The target was a helix-turn-helix transcriptional regulator from Zoogloea.

Target sequence: MWEDRIVCRLRNSSYRRRNGLDAAAAFGKVLRRLRRQRGLTQEQLGLESDLRRTYVSVLELGRQQPSLTTILKLAAALGEPPGALVDLAADELRRGHHKPRQS

Starting nanobody, numbered sequentially along the chain: EVQLVESGGGVVQPGGSLRLSCAASGSISNARVMAWYRQAPGKQRELVALIYRRGYTNSADSVKGRFTISRVNAKDTVYLQMNSLRPEDTALYYCYMFFLTSGGVDFYWGQGTLVTVSS

Folding the sequences together gives this model.
């Protein structure tokens, strides 16, 4: 009764949200947003970037981190500069760490 | 290797029109994405419009209904028809093309053509 509940709360409260899963989730949100802005289905984006539709789905769900080559293919197919998806993913992570500054 | 040369920029009054051209040194029939970007002084470069190999297009909200991207494969040229121009459209306009190759990805950028919209 005592070990699992305490450990789960301690583990959920801090460190694990800052791991690569947060970055993969941020990338997936950016990818889905840009794909929808371009009016593309996952299949169409896959065709234009030479990726399988199922892999596009896995990336959008944040279940895997993309390789550098995959990031470059996706950015190009979305009509974005090579580093744009990474910059936008970093912005998504910053929104998740929001802390109001006093002025 | 593909070289892109933009042309058609210039000075025009608000409400005017321009047609930008991007001539490629090689075939564009297999380009996956062809696009126009712009960058105004002090601002980040932004996507204006793009056209996919399969023919579907997309445009930034700020230019929807005013700008039209098109391609003529026989001329290896991509166009941007700009109508109802506004001062905020003043920028350096860049052509972009993306190709998939057996060895990876190829990206090409032009040097840009300047569009100035002033009253």
């Amino acid at each position: 009764m005592w070990e699992d509940r305490i450990v789960c709360r301690l583990r959920n409260s801090s460190y694990r949200r800052r791991n690569g899963l947060d970055a993969a989730a941020a990338f997936g949100k950016v990818l889905r947003r840009l794909r929808r802005q371009r009016g593309l289905t996952q299949e169409q984006l896959g065709l234009e970037s030479d990726l399988r539709r199922t892999y596009v789905s896995v990336l959008e769900l944040g279940r895997q981190q993309p390789s550098l080559t995959t990031i470059l293919k996706l950015a190009a197919a979305l009509g974005e500069p090579p580093g744009a998806l990474v910059d936008l993913a970093a912005d998504e992570l910053r929104r998740g760490h929001h802390k109001p500054r006093q002025s | 290797e593909v070289q892109l040369v933009e042309s058609g920029g210039g000075v025009v009054q608000p409400g005017g029109s321009l047609r930008l051209s991007c001539a490629a040194s090689g075939s564009i029939s297999n380009a996956r994405v062809m696009a126009w970007y712009r960058q105004a002084p002090g601002k980040q470069r932004e996507l204006v419009a793009l056209i996919y190999r399969r023919g579907y297009t997309n445009s930034a909200d700020s230019v929807k209904g005013r700008f039209t991207i098109s391609r003529v494969n026989a001329k290896d040229t991509v166009y941007l028809q700009m109508n109802s121009l506004r001062p905020e459209d003043t920028a350096l306009y860049y052509c972009y093309m993306f190709f998939l190759t057996s060895g990876g990805v190829d990206f090409y950028w032009g040097q840009g053509t300047l569009v100035t919209v002033s009253s």

All structures and binding outcomes described here were computed, and none was measured in an assay.

## Design 1

The nanobody mutations L50Y, Y52E, R54H and F107G were predicted to impair binding greatly. In CDR2, Y52 had lain against target L40 and E48, while F107 in CDR3 had covered target L72 and A76. The variant could not be placed reliably, but a glutamate facing target E48 and the loss of a large hydrophobic side chain were both plausible liabilities.

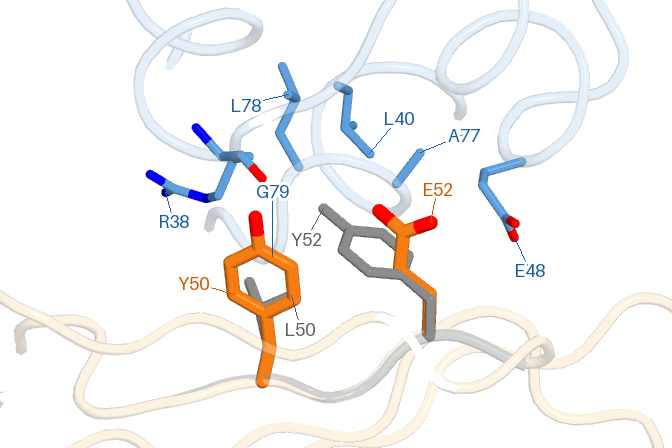
Y52E and L50Y laid onto the earlier pose, with old side chains gray, new ones orange and target residues, including R38, L40 and E48, blue. Here and below, any dashes link polar atoms that lie close in one sampled model; a bond that most other predictions lack is treated as absent in the text.

## Design 2

Relative to the parent sequence, the F98E, V105N and F107W variant was expected to bind far more weakly. These CDR3 positions had together covered target L72 and A76. No dependable pose emerged, perhaps because charged and polar side chains suited that nonpolar helical surface poorly.

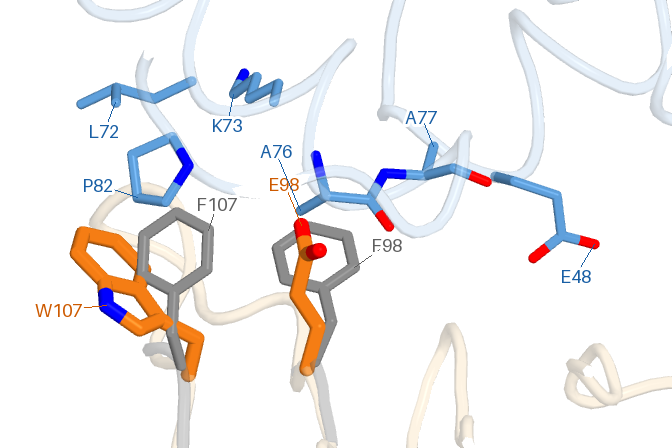
F107W and F98E laid onto the earlier pose, near target L72, A76 and P82.

## Design 3

Modelled binding after L50D, Y52I, R53L and F98T was much weaker. The aromatic rings that had met target L40, E48 and A76 were removed, and an acid replaced leucine near target L78. Any of these could have mattered, as the variant's placement was uncertain.

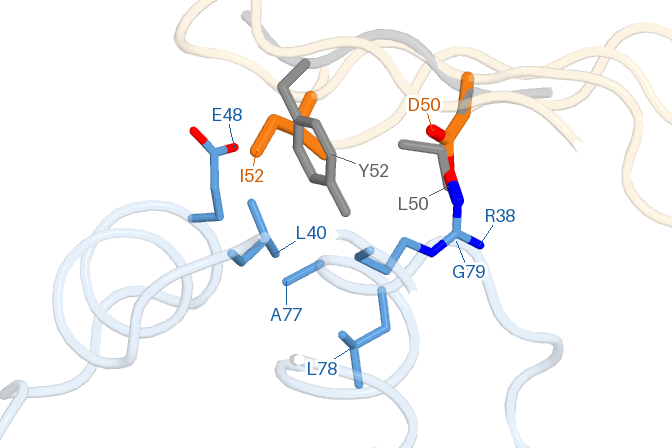
Y52I and L50D with target R38, L40, E48 and L78.

## Design 4

The set A31S, V33T and F107I far outperformed the parent sequence in predicted binding and was carried forward. In CDR1, S31 made no lasting contact, and T33 only grazed target A77, where valine had packed. I107 met target P82 instead of L72 and A76.

Elsewhere, L50 settled against target R38, and Y52 and R53 gained hydrogen bonds to the backbone of target R38 and L47, respectively. Bonds to the target backbone at A77 and E80 were lost. The benefit may therefore have come from a broader readjustment of the interface.

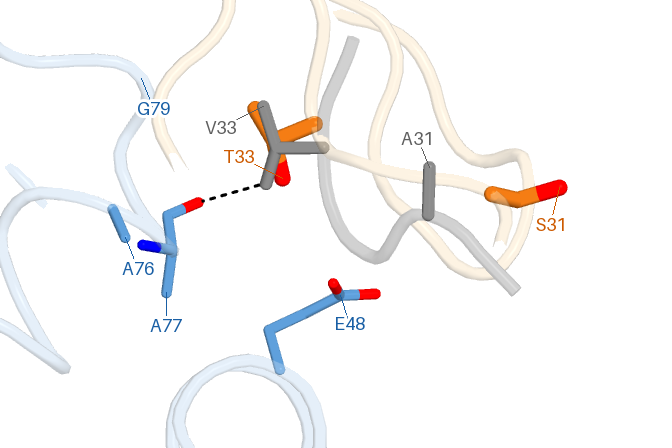
V33T and A31S with target E48, A76, A77 and G79.

## Design 5

For L50E, Y52V and L100A, the prediction was severely impaired binding. L50 and Y52 had engaged target R38, L40 and E48, and L100 in CDR3 had rested on target L72 and K73. Losing nonpolar surface at both patches might explain why no convincing complex formed.

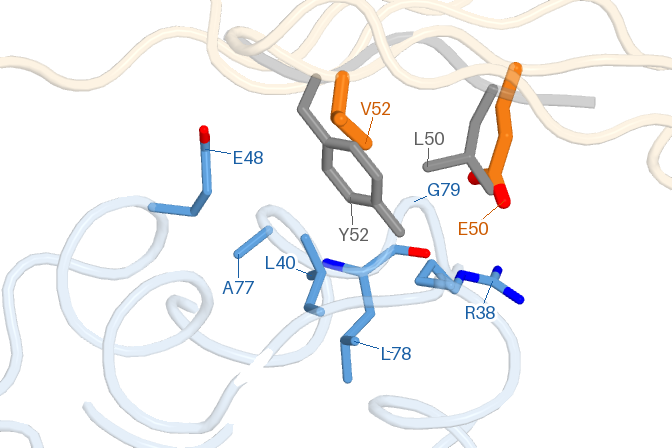
Y52V and L50E with target R38, L40 and E48.

## Design 6

The L50D and R53K variant was computed to bind far more weakly than the parent sequence. L50 had leaned on target R38, while R53 had bonded to the backbone of target L47 and E48 and formed a salt bridge with target D50. Lysine keeps the charge but lacks arginine's spread of hydrogen bond donors. Without a reliable pose, its effect and the aspartate's remained unclear.

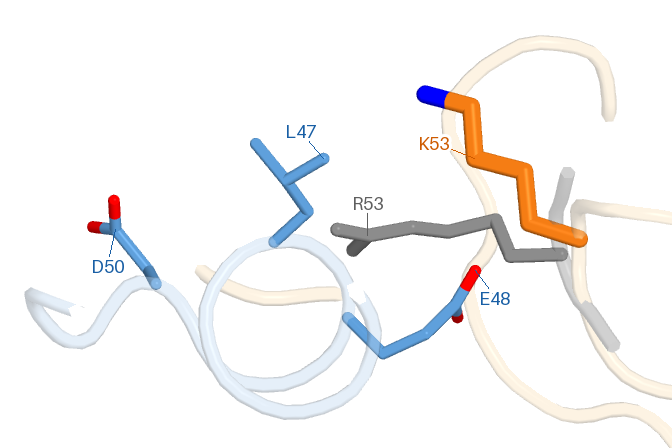
R53K with target L47, E48 and D50.

## Design 7

After Y52R, Y56V and I107L, expected binding was much weaker. The two CDR2 tyrosines had covered target L40, Q44 and E48, and I107 had touched target P82. The new geometry was unresolved, although the loss of both rings offered a possible explanation.

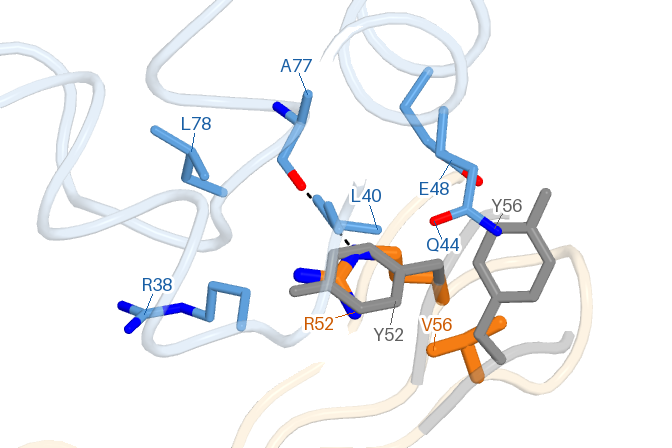
Y52R and Y56V with target L40, Q44 and E48.

## Design 8

R32N with Y52F surpassed the parent sequence in modelled binding, and both were retained. Neither residue at CDR1 position 32 held a steady contact. F52 gave up tyrosine's hydrogen bond to the target R38 backbone but packed against that residue as well as target L40 and E48, suggesting that the hydroxyl was dispensable. The nanobody's framework L47 lost contact with target R38.

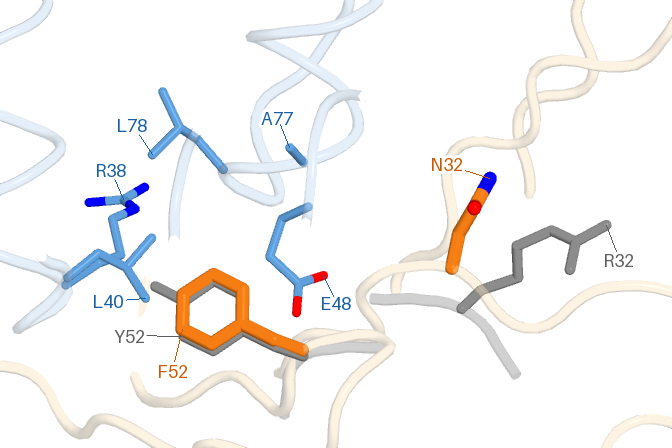
Y52F and R32N with target R38, L40 and E48.

## Design 9

R54Y and Y96V were predicted to impair binding heavily. Y54 still touched target L47 but lost the parent's packing and backbone hydrogen bond with target E48. In CDR3, Y96 had lain on target G79 and E80 and bonded to the latter's backbone, whereas valine made no persistent contact. Either loss could have contributed.

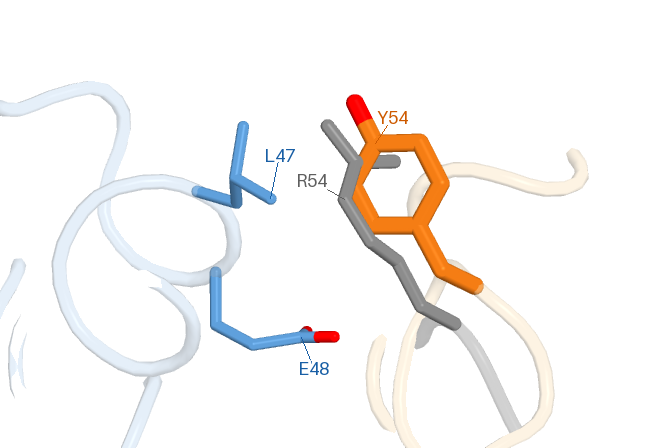
R54Y with target L47 and E48.

## Design 10

Against the parent sequence, the R54E and F98I variant was expected to bind far less tightly. F98 had spanned target L72, A75, A76 and P82, of which isoleucine kept only A76. E54 merely brushed the target, and neighbouring R53 lost its salt bridge to target D50, consistent with repulsion from this acidic patch.

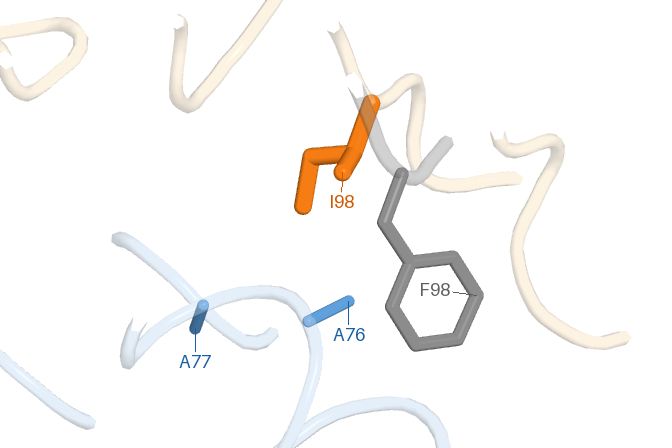
F98I near target A76 and A77, with the old binder laid onto the new pose.

## Design 11

Computed binding after N32R, T33V, D106E and I107F was much weaker. Valine could not reproduce the hydrogen bond from T33 to the target A77 backbone, and R53 lost bonds to target L47 and E48. A new bond from R32 to the target L47 backbone apparently did not compensate. F107 still met target P82, and position 106 stayed out of contact.

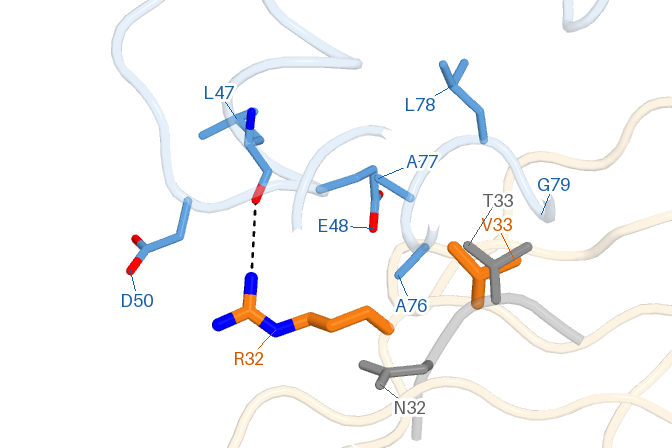
T33V and N32R with target L47, E48 and A77.

## Design 12

The set R54Y, Y56K and Y96S fell far short of the parent sequence in predicted binding. The pose shifted, bringing Y54 to target L40 and Q44, K56 to target G39, and CDR1 to target E48. These gains seemed insufficient, as S96 disengaged and R53 lost its salt bridge to target D50.

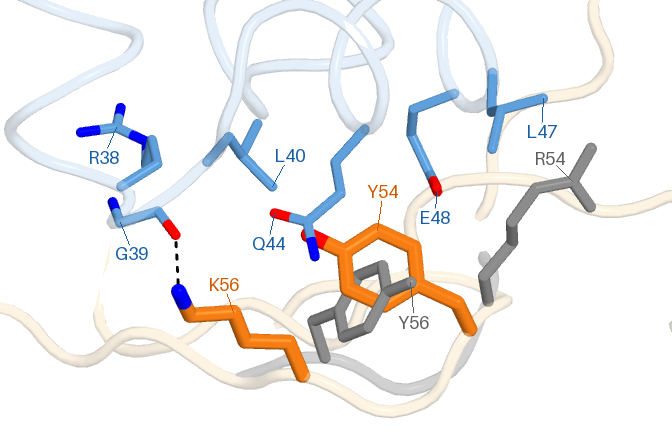
Y56K and R54Y with target G39, L40 and Q44.

## Design 13

Modelling of T33V, Y56N, N58T and Y96F indicated greatly impaired binding. T33, N58 and Y96 had bonded to the target backbone at A77, R38 and E80, respectively. No trustworthy pose was obtained, possibly because all three polar groups were removed or altered together.

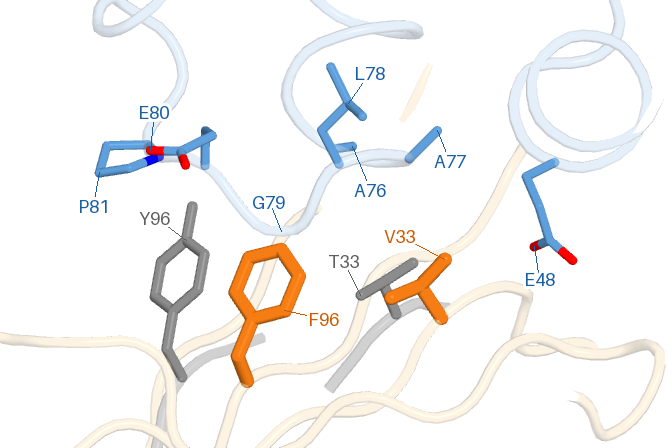
T33V and Y96F with target A77, G79 and E80.

## Design 14

The R54S, Y96I, F98L and I107L variant was predicted to bind far more weakly than the parent sequence. R54 had packed against target L47 and E48, and the three CDR3 residues against a patch running from target L72 to P82. Smaller side chains may have left gaps, but the complex was too uncertain to confirm this.

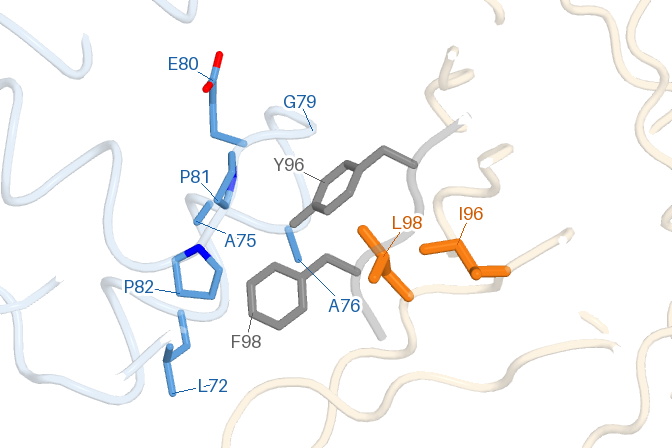
F98L and Y96I with target L72, A76, E80 and P82.

## Design 15

Following F52I and N58E, modelled binding was much weaker. Both original residues had contacted target R38, with F52 also reaching target L40 and E48. The variant found no well-defined position, so any attraction between glutamate and the target arginine appeared inadequate.

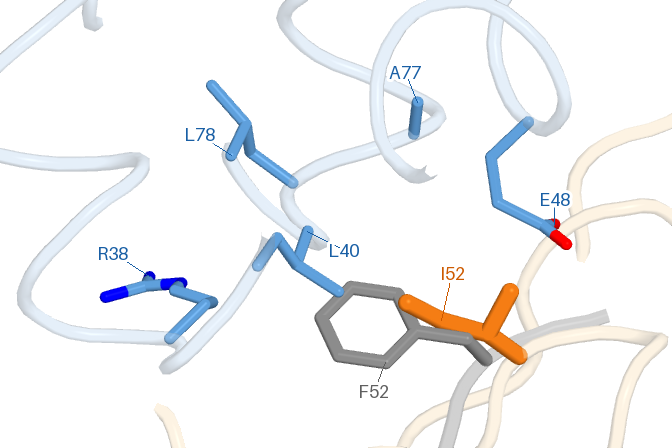
F52I with target R38, L40 and E48.

## Design 16

Together, L50I, Y56H and N58E underperformed the parent sequence by a wide margin in computed binding. L50 and N58 had both lain against target R38, and Y56 against target Q44. Disturbed packing around that arginine was a possible cause, though no reliable structure supported it.

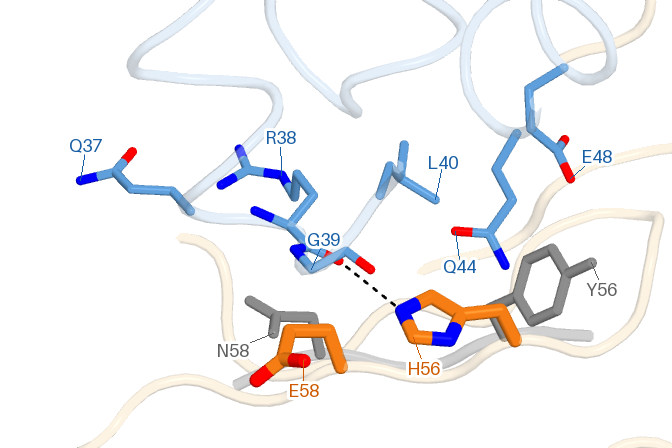
Y56H and N58E with target R38, L40 and Q44.

## Design 17

N30S, M34I, Y56L and D106A were predicted to improve binding and entered the parent sequence. L56 preserved the contact with target Q44, suggesting that a ring was unnecessary there. The other three positions remained off the interface, while Y96 gained contact with target P81. These small differences did not clearly explain the gain.

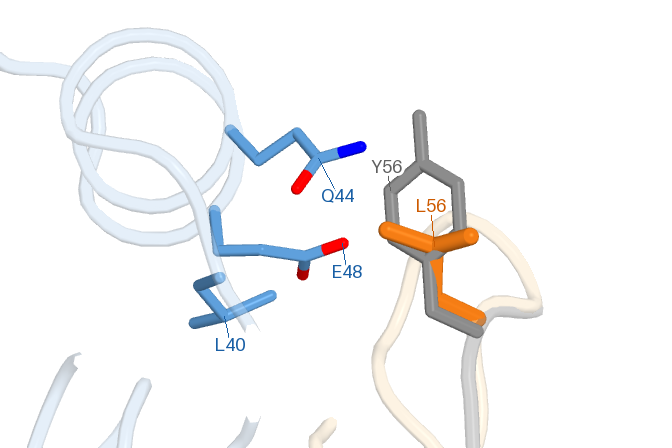
Y56L with target L40, Q44 and E48.

## Design 18

Compared with the parent sequence, the N58E and L100W variant was expected to bind more weakly. E58 stayed against target R38 but lost the hydrogen bond to its backbone, plausibly because glutamate lacks asparagine's donor group. W100 retained target L72 and K73 while exchanging target A76 for T69.

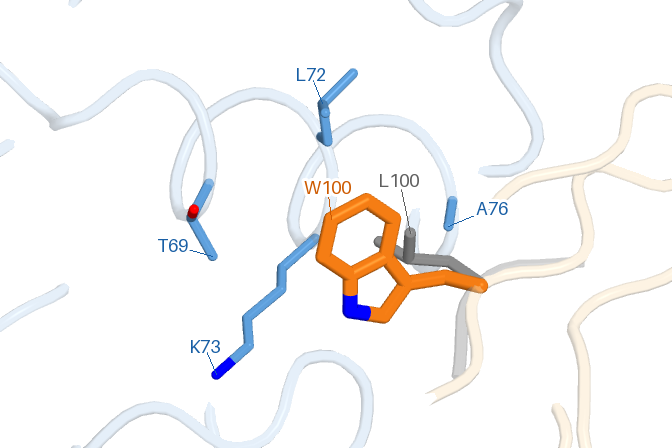
L100W with target T69, L72, K73 and A76.

## Design 19

Predicted binding after Y96R and F99L was stronger, and both mutations were kept. R96 retained only target P81 among tyrosine's partners, and position 99 had no steady contact before or after. N32 and F52 gained packing on target A76 and A77, respectively, and T33 bonded to the target A76 backbone. These additions may have outweighed the losses, which included hydrogen bonds from Y37 and R53 of the nanobody.

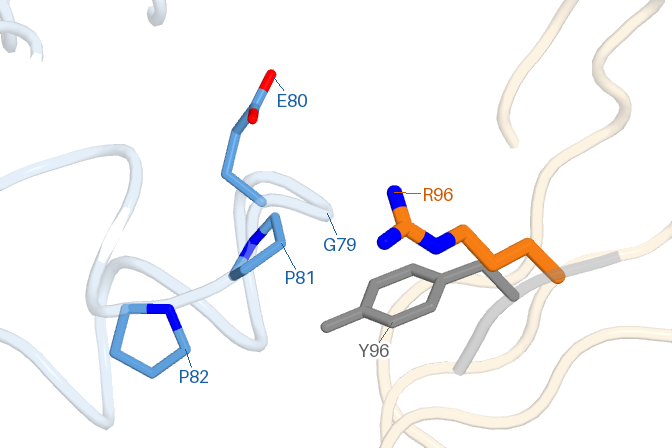
Y96R with target G79, E80, P81 and P82.

## The resulting interface

The best design combined the mutations of designs 4, 8, 17 and 19. It had a confidently modelled interface and far better predicted binding than the starting nanobody.

Final sequence: EVQLVESGGGVVQPGGSLRLSCAASGSISSSNTIAWYRQAPGKQRELVALIFRRGLTNSADSVKGRFTISRVNAKDTVYLQMNSLRPEDTALYYCRMFLLTSGGVAIYWGQGTLVTVSS

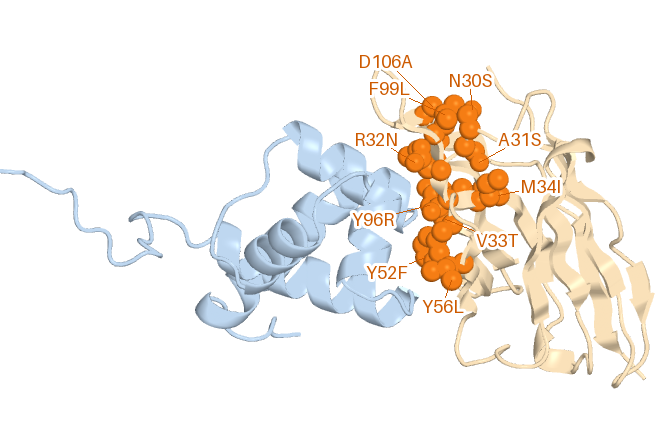
The final complex, with the target pale blue, the binder pale orange and side chains differing from the start as orange spheres.

Because mutations always came in groups, individual preferences remained inferences. In CDR2, the predictions favored leucine at 50 and asparagine at 58 against target R38, an aromatic ring at 52 over target L40, and arginines at 53 and 54 beside target L47 and acidic E48. Leucine sufficed at 56 against target Q44.

In CDR1, they favored threonine at 33, whose hydroxyl could bond to the target backbone at A76 and A77. In CDR3, hydrophobic F98, L100, V105 and I107 covered the surface from target L72 to P82, while position 96 accepted tyrosine or arginine.

The changes to avoid, on these predictions, were removing the ring at nanobody position 52 or 98, replacing L50, R53 or R54, and introducing acids at 50, 52, 54, 58 or 98.